Mutating an antibody Fv against an ArsR family regulator

The target is an ArsR family transcriptional regulator from a Candidatus Woesearchaeota archaeon: MKSLRFPPGKYCEIYGFTVRNRVVEYFLENLGTEIAVGDMAKEIGISRPKAYQIIDELMRRNYVLKDRIIGKTQLYQLNKDNLIVKIFMRNFNECLNIIVEEHSKKKTSNSSARIAVSAKGI

The starting binder is an antibody Fv: VH: QVQLVQSGPEVKKPGTSMKISCKASGFIFSFAGIQWVRQARGQRLEWIGWIRNRSSATNYAQKFQERVTITRDMSTSTAYMELSSLRSEDTAVYYCAARTLGQGFQEYWGQGTLVTVSS VL: DIQMTQSPSSLSASVGDRVTITCRASQSISYGLNWYQQKPGRAPKLLIYAADLLQSGVPSRFSGSGSGTDFTLTISSLQPEDFATYYCQQRSLYASTFGQGTKLEIK

This is the structural model for those sequences.
Amino acid sequence: MKSLRFPPGKYCEIYGFTVRNRVVEYFLENLGTEIAVGDMAKEIGISRPKAYQIIDELMRRNYVLKDRIIGKTQLYQLNKDNLIVKIFMRNFNECLNIIVEEHSKKKTSNSSARIAVSAKGI
Amino acid sequence: QVQLVQSGPEVKKPGTSMKISCKASGFIFSFAGIQWVRQARGQRLEWIGWIRNRSSATNYAQKFQERVTITRDMSTSTAYMELSSLRSEDTAVYYCAARTLGQGFQEYWGQGTLVTVSS
Amino acid sequence: DIQMTQSPSSLSASVGDRVTITCRASQSISYGLNWYQQKPGRAPKLLIYAADLLQSGVPSRFSGSGSGTDFTLTISSLQPEDFATYYCQQRSLYASTFGQGTKLEIK
């Protein structure tokens, strides 16, 4: 009964199943919400050292900012005003649009298949 | 068309529990984080807790930590909030709100559920 | 726990006025702040998220600004439908707090 709490999504499917893209997708899905690295690492199923390595890289590129500290825990947020991050945000929104369209096609296809099976099974 | 439809009003006695349902339609339910907020008459909005998109991890306000349970059922697209050991000060309108991830961020609110706790 | 303090608690304004409402956090929260509009007997409506991002379908006369501890909601030209109560909300994965509200009344 131990599955990932945050499995990879369409963003990773399109742009690659890399740890970096898993972290970027996590921040994009949580835009406007402060992120603790330890909780993120647990949820996406990576080690804390790997998570901090990726966070350090993203901060160096100015894609992620330090936020406030709660107790001893440093929180982070996506740098939504960075021009390259804005590209990530637009791409993420396009990924969501594809999911919505695929979900609509799947519902239509499943309905058609159910109708056809029902007619044949008389 | 997005809808969040909450269960109807409840009248409860102190010391009992209540459970409100919030049925969603018109969006991909697993992509929504669901927050629960209450408002007593003439008072500010009060955050109770939420259940996160995808992971279904929960976090509760400290005030409610010992009494609240938030769950959801993906197969019925329904979220639930249960509050136990009810007191008269729990009398309020309870709202669910879904933060979705399509066409930018969208947030939809249920119609509210009045819960009255009186002896 | 973070305290969110709004000011003013109420104000009167005329249609066409520029209105500003402020929200102060008891500690820095970067841009993790939402603004809501609520009319009597109705559920709140999200206007602004992440301090300055306009919710889809919200008129462009609404704008948000600020970071850290001090945040502002601005209505550039007040319309009749804008008379309501406004709330700020601090948001994290772990907890959230609403401000006390600001009631905007027609003058």
């Amino acid at each position: 009964m131990k599955s990932l709490r945050f499995p990879p999504g369409k963003y990773c499917e399109i742009y690659g199943f890399t740890v970096r893209n898993r972290v970027v997708e996590y921040f994009l899905e949580n835009l406007g919400t402060e992120i603790a690295v330890g909780d993120m690492a647990k949820e996406i199923g990576i080690s804390r050292p790997k998570a901090y390595q990726i966070i350090d890289e993203l901060m160096r590129r100015n894609y992620v900012l330090k936020d406030r500290i709660i107790g001893k825990t440093q929180l982070y947020q996506l740098n939504k005003d960075n021009l390259i991050v804005k590209i990530f945000m637009r791409n993420f929104n396009e990924c969501l649009n594809i999911i919505v369209e695929e979900h609509s096609k799947k519902k239509t296809s499943n309905s058609s298949a159910r109708i056809a099976v029902s007619a044949k099974g008389i | 068309q997005v809808q969040l439809v909450q269960s109807g009003p409840e009248v409860k006695k102190p010391g009992t529990s209540m459970k409100i349902s919030c049925k969603a339609s018109g969006f991909i339910f697993s992509f929504a984080g669901i927050q629960w907020v209450r408002q007593a008459r003439g008072q500010r909005l009060e955050w109770i807790g939420w259940i996160r998109n995808r992971s279904s991890a929960t976090n509760y306000a400290q005030k409610f930590q010992e009494r609240v349970t938030i769950t959801r059922d993906m197969s019925t697209s329904t979220a639930y909030m249960e509050l136990s050991s009810l007191r008269s000060e729990d009398t309020a309108v309870y709202y669910c709100a879904a933060r979705t991830l399509g066409q930018g961020f969208q947030e939809y609110w249920g119609q509210g559920t009045l819960v009255t706790v009186s002896s | 726990d973070i305290q969110m303090t709004q000011s003013p608690s109420s104000l009167s304004a005329s249609v066409g006025d520029r209105v500003t409402i402020t929200c102060r956090a008891s500690q820095s929260i970067s841009y993790g702040l939402n603004w809501y509009q609520q009319k009597p007997g109705r559920a709140p409506k999200l206007l602004i998220y992440a301090a300055d991002l306009l919710q889809s379908g919200v008129p462009s006369r609404f704008s948000g600004s600020g970071s850290g501890t001090d945040f502002t909601l601005t209505i550039s030209s007040l319309q009749p439908e804008d008379f309501a109560t406004y709330y700020c909300q601090q948001r994290s994965l772990y907890a959230s707090t609403f401000g006390q509200g600001t009631k905007l009344e027609i003058k």

Numbering runs sequentially along each chain. Binder residues are marked VH or VL, and unmarked residues belong to the target. All structures and binding effects here are computed, and none is measured.

At the start, VH meets a nonpolar helical patch at Leu96, Ile99 and Val100, the loop around Arg5, and the acidic Glu29 and Glu43. VL covers the stretch from Gly32 to Asp39 and the strands bearing Asp67, Arg68 and Gln77. Each trial mutates the running best, initially this Fv, and is compared with it.

Trial 1 makes VH F31Y/VL R91K, and this variant is predicted to bind the target better. In CDR-H1, VH Phe31 lies against Leu96 and Ile99, whereas the tyrosine keeps only Ile99. VL position 91, in CDR-L3, just grazes Gly32 to Glu34 with either side chain. The gain may arise nearby, where VH Arg52 trades a hydrogen bond to Tyr26 for a salt bridge with Asp39 and VH Ser55 bonds to Glu43. Neither mutation can be credited alone, and both are carried forward.

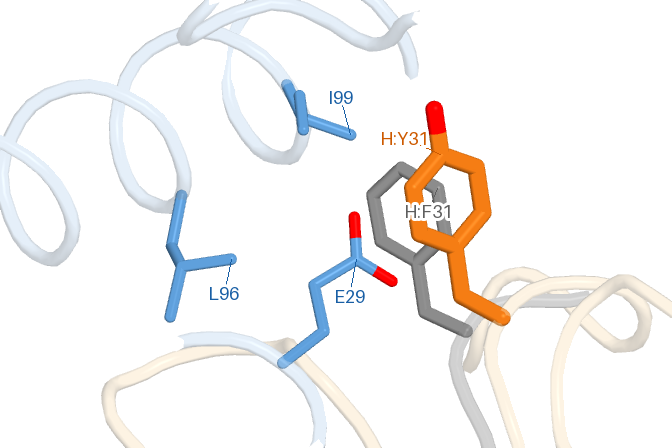
VH F31Y, with the old side chain in gray, the new one in orange, and the target's Glu29, Leu96 and Ile99 in blue. Dashes in these pictures mark polar contacts in a single prediction; the text follows the consensus of the predictions, so the two can differ.

Trial 2 makes VH Y31I/VL L93R, which is predicted to be worse than the running best. VH Ile31 loses Ile99 and only brushes Pro7. In CDR-L3, VL Arg93 gains a hydrogen bond to Tyr26 and a salt bridge with Glu43, but gives up the leucine's contact with Ile35 and its backbone bond to Glu34. The new polar contacts apparently cannot repay the lost packing, and the pair is dropped.

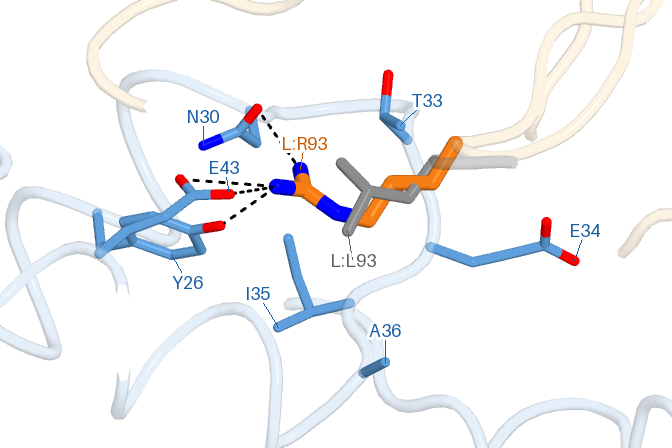
VL L93R among the target's Tyr26, Glu34, Ile35 and Glu43.

Trial 3, VH A57S/VL S30T, brings no clear change in predicted affinity. VH Ser57 in CDR-H2 forms hydrogen bonds to Arg5 and Glu43, which the alanine hardly reaches, and VL position 30 in CDR-L1 still bonds to Asp67. However, VH Ser55 loses its backbone bond to Arg5 and VL Tyr94 its bond to Asp39. These exchanges may cancel, and the running best stands.

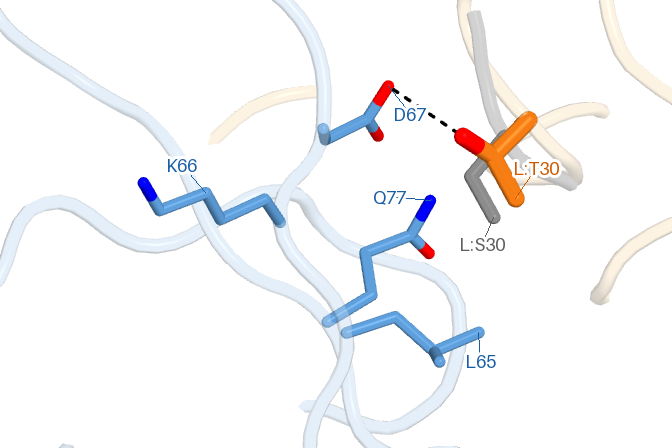
VL S30T beside the target's Leu65, Lys66, Asp67 and Gln77.

Trial 4 makes VL Y31N/L93N, and this variant is expected to bind the target far worse. VL Tyr31 in CDR-L1 rests on Gln77, Leu78 and Lys80, while asparagine bonds to Gln77 and loses Leu78. VL Asn93 adds bonds to Tyr26 and the Ala36 backbone but leaves Thr33, and VH Arg52 loses Asp39. Two small amides probably cover this surface poorly and are costly to strip of water. Neither is kept.

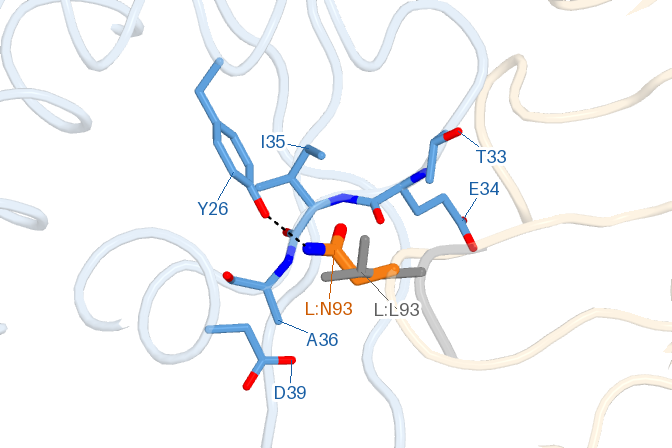
VL L93N near the target's Tyr26, Thr33, Ile35 and Ala36.

Trial 5 makes VL G32A, which is computed to be better than the running best. The CDR-L1 glycine scarcely meets the target, whereas alanine's methyl group settles against Glu34. VL Lys91 also gains a backbone bond to Glu34, and VL Gln90 a hydrogen bond to Arg68. The methyl plausibly fills a small gap and steadies the loop. It is carried forward.

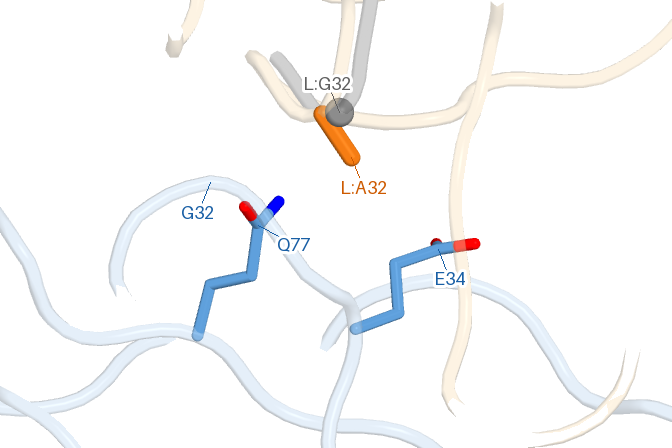
VL G32A facing the target's Gly32, Glu34 and Gln77.

Trial 6, VH Q103H/VL Y31N, brings a loss in predicted affinity. VH position 103 in CDR-H3 only skims Asn97 as either residue. VL Asn31 again bonds to Gln77 and loses Leu78. Since both variants carrying it decline, the missing ring is the likelier cause, although this mutation is never tested alone. The pair is set aside.

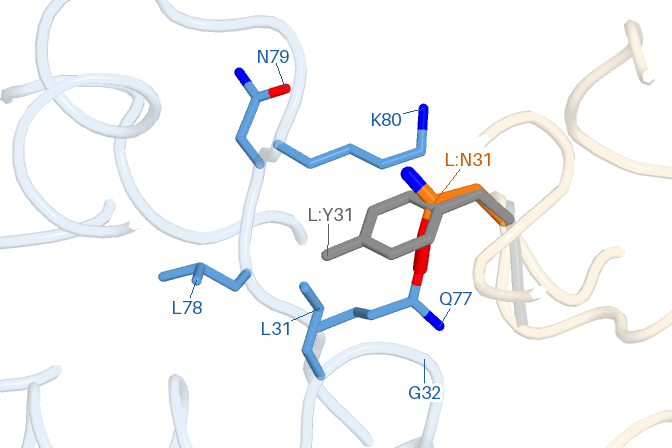
VL Y31N beside the target's Gln77, Leu78 and Lys80.

Trial 7 makes VL S30F/Y94K, and this variant is predicted to bind the target about the same. VL Phe30 replaces a hydrogen bond to Asp67 with packing across Leu65, Asp67 and Gln77. In CDR-L3, VL Lys94 turns the tyrosine's hydrogen bond to Asp39 into a salt bridge but loses Thr73. Each mutation may be neutral, or one may offset the other. The running best is unchanged.

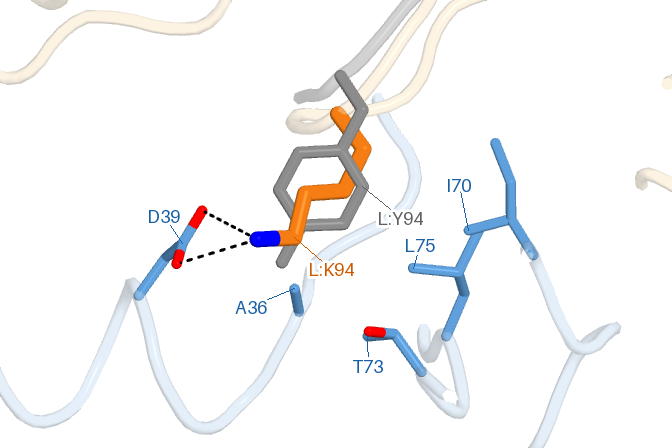
VL Y94K near the target's Ala36, Asp39 and Thr73.

Trial 8 makes VL Y94I, which is predicted to be better than the running best. Isoleucine abandons Ala36 and the hydrogen bond to Asp39, keeps Thr73, and reaches Ile70. VL Leu93 also comes to rest on Tyr26. This suggests that nonpolar contact with Ile70 is worth more here than a bond to Asp39. The mutation is kept.

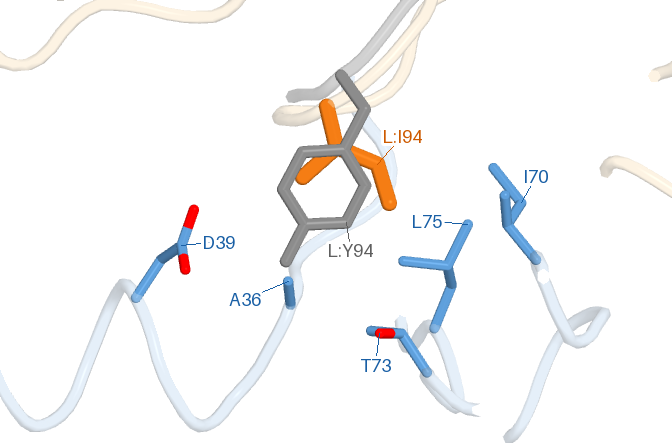
VL Y94I among the target's Ala36, Asp39, Ile70 and Thr73.

Trial 9, VH N53T/VL S30T, leaves predicted affinity roughly unchanged. VH Asn53 in CDR-H2 is already marginal, and threonine makes no lasting contact. VL Thr30 bonds to Asp67 just as serine does. VH Arg52 loses Asp39 but picks up Phe6, Asn30 and packing on Glu43, perhaps an even trade. Neither mutation is kept.

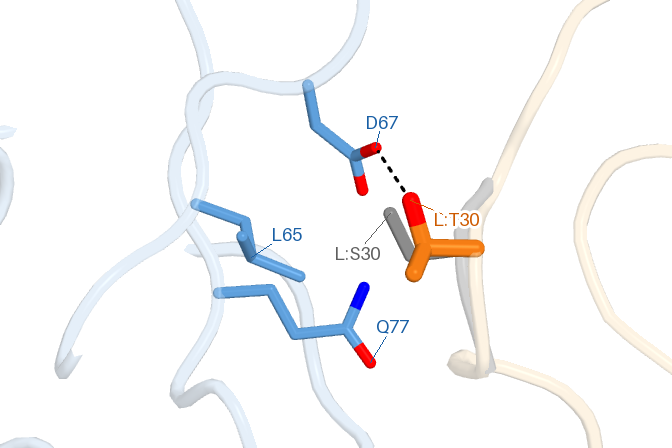
VL S30T next to the target's Leu65, Asp67 and Gln77.

Trial 10 makes VH N59T/VL L93V, and this variant is expected to bind the target about as well. VH position 59 in CDR-H2 loses only a faint touch on Asp39. VL Val93 falls short of Tyr26 and Thr33 but retains Ile35, Ala36 and the backbone bond to Glu34. A smaller hydrophobic residue thus seems tolerated where arginine and asparagine accompany losses. The running best stays.

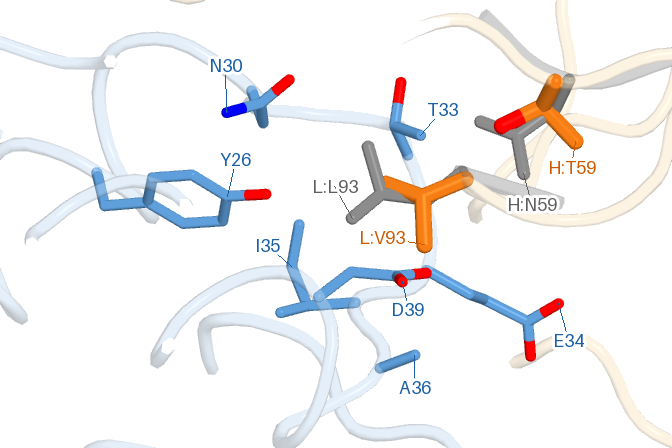
VL L93V and VH N59T, with the target's Tyr26, Thr33, Ile35, Ala36 and Asp39.

Trial 11 makes VL A32I, which is computed to be far worse than the running best. Isoleucine presses on Gly32, Thr33 and Gln77 as well as Glu34, while VL Gln27 loses Arg68 and VH Phe105 loses Glu29. The gap that suits a methyl is probably too tight for a branched side chain, so the extra contact may reflect crowding. Alanine stays.

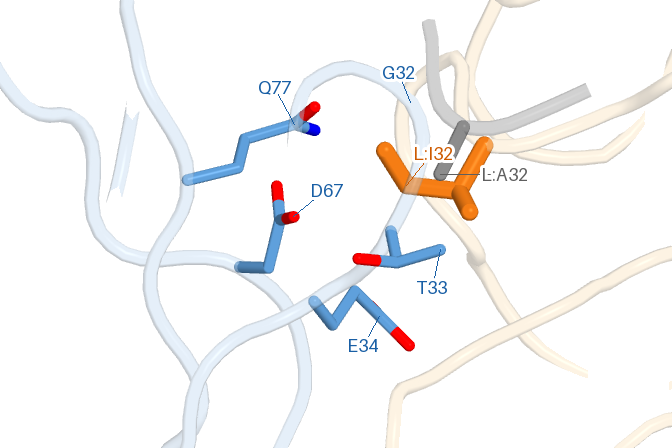
VL A32I against the target's Gly32, Thr33, Glu34 and Gln77.

Trial 12, VH G104Q, shows no real change in predicted affinity. The CDR-H3 glycine lies at the fringe of Asn93 and Leu96, and glutamine finds no stable partner. The added side chain appears to have little to do, and it is not kept.

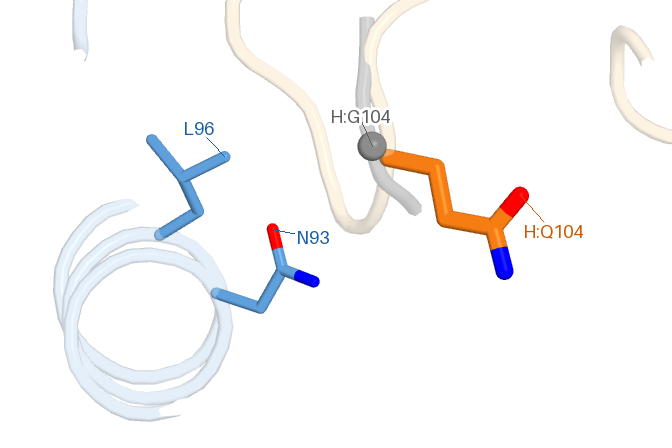
VH G104Q near the target's Asn93 and Leu96.

Trial 13 makes VL S28L/S30N, and this variant is predicted to bind the target better. VL Ser28 is barely engaged, whereas leucine lies on Asp67 and pairs its backbone with that of Arg68. VL Asn30 keeps the bond to Asp67, adds one to the Lys66 backbone, and contacts Leu65 and Gln77. VL Tyr31 shifts from Leu78 toward Leu65. CDR-L1 seems to fit more closely along the target's strand, though the credit cannot be divided. Both mutations are carried forward.

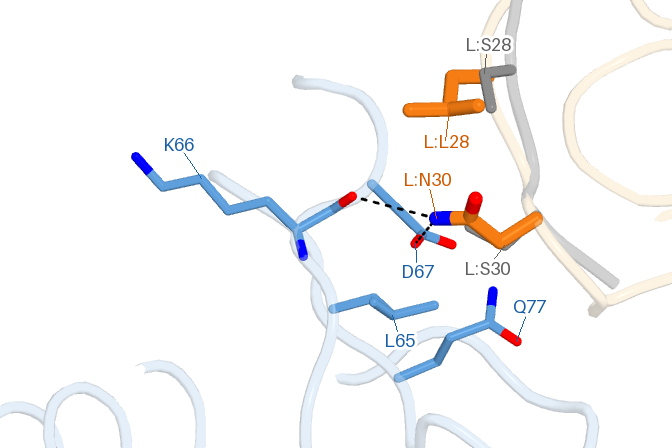
VL S30N and VL S28L, with the target's Leu65, Lys66, Asp67 and Gln77.

Trial 14 makes VL I94W, which is predicted to be about equivalent to the running best. Tryptophan keeps Ile70, adds Ala36 and Thr73, and bonds to Asp39, while VL Gln90 loses Arg68 and VH Phe105 loses Leu96. Reaching Ile70 may be what counts, with further bulk bringing no net benefit. Isoleucine remains.

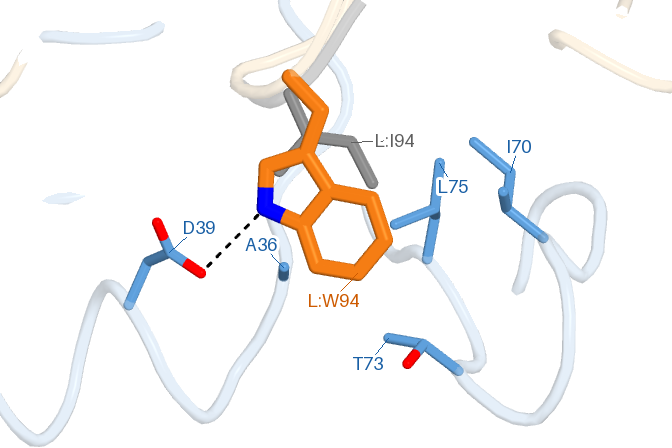
VL I94W among the target's Ala36, Asp39, Ile70 and Thr73.

Trial 15, VH W50F/VL S92D, brings a large loss in predicted affinity. VH Trp50 in CDR-H2 lightly touches Asn30 and Thr33, and phenylalanine holds neither. In CDR-L3, VL Asp92 gains a salt bridge with Arg68 but puts a negative charge beside Glu34, where serine sits uncharged. Repulsion is a plausible cause, but the smaller VH ring may contribute, and VH Arg99 and VH Leu101 also lose contacts. The pair is dropped.

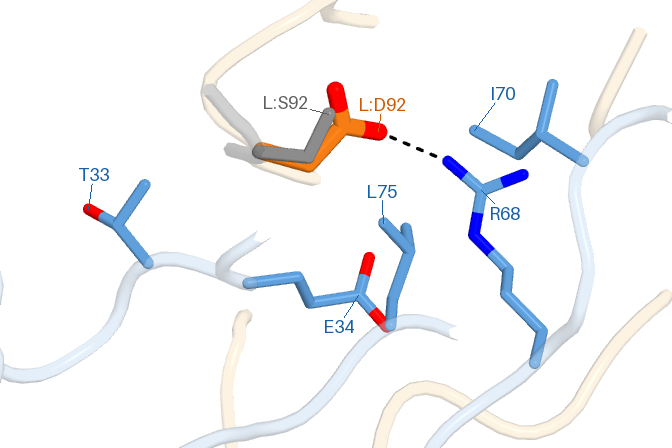
VL S92D near the target's Glu34, Arg68 and Leu75.

The overall best comes from trial 13 and carries VH F31Y with VL S28L/S30N/G32A/R91K/Y94I. It is predicted to bind far better than the starting Fv, with a confidently modelled interface.

Its sequence is: VH: QVQLVQSGPEVKKPGTSMKISCKASGFIFSYAGIQWVRQARGQRLEWIGWIRNRSSATNYAQKFQERVTITRDMSTSTAYMELSSLRSEDTAVYYCAARTLGQGFQEYWGQGTLVTVSS VL: DIQMTQSPSSLSASVGDRVTITCRASQLINYALNWYQQKPGRAPKLLIYAADLLQSGVPSRFSGSGSGTDFTLTISSLQPEDFATYYCQQKSLIASTFGQGTKLEIK

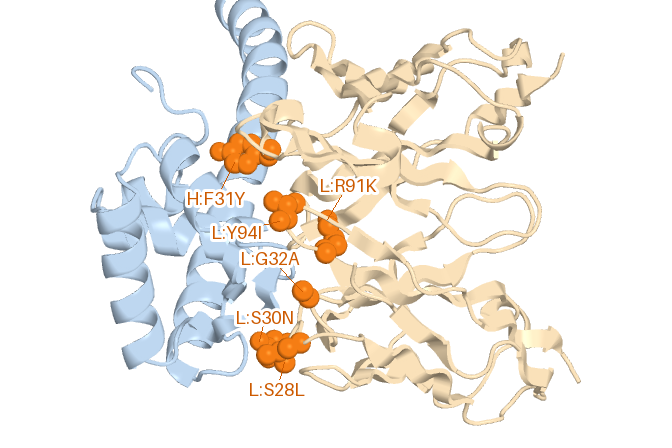
The final complex, with the target in pale blue, the binder in pale orange, and side chains that differ from the start as orange spheres.

Against this target, the predictions favor a close VL fit around Glu34 and the neighboring strands. The clearest preferences are alanine at VL position 32 and a hydrophobic residue that reaches Ile70, isoleucine or tryptophan, at VL position 94. They also favor VL Leu28 with VL Asn30 along Lys66 to Arg68, a ring at VL position 31 over Gln77 and Lys80, and leucine or valine at VL position 93 against Ile35. In the modelled VH interface, VH Ile28, VH Tyr31, VH Leu101 and VH Phe105 cover the nonpolar helix, while VH Arg52 pairs with Asp39 and Glu43 and VH Arg54 with Glu29.

The predictions argue against a bulky branched residue at VL position 32. Less firmly, since these changes come in pairs, they disfavor losing the ring at position 31 of either chain, polar residues at VL position 93, and an acid beside Glu34. A new hydrogen bond or salt bridge is, by itself, a poor guide to predicted affinity at this site.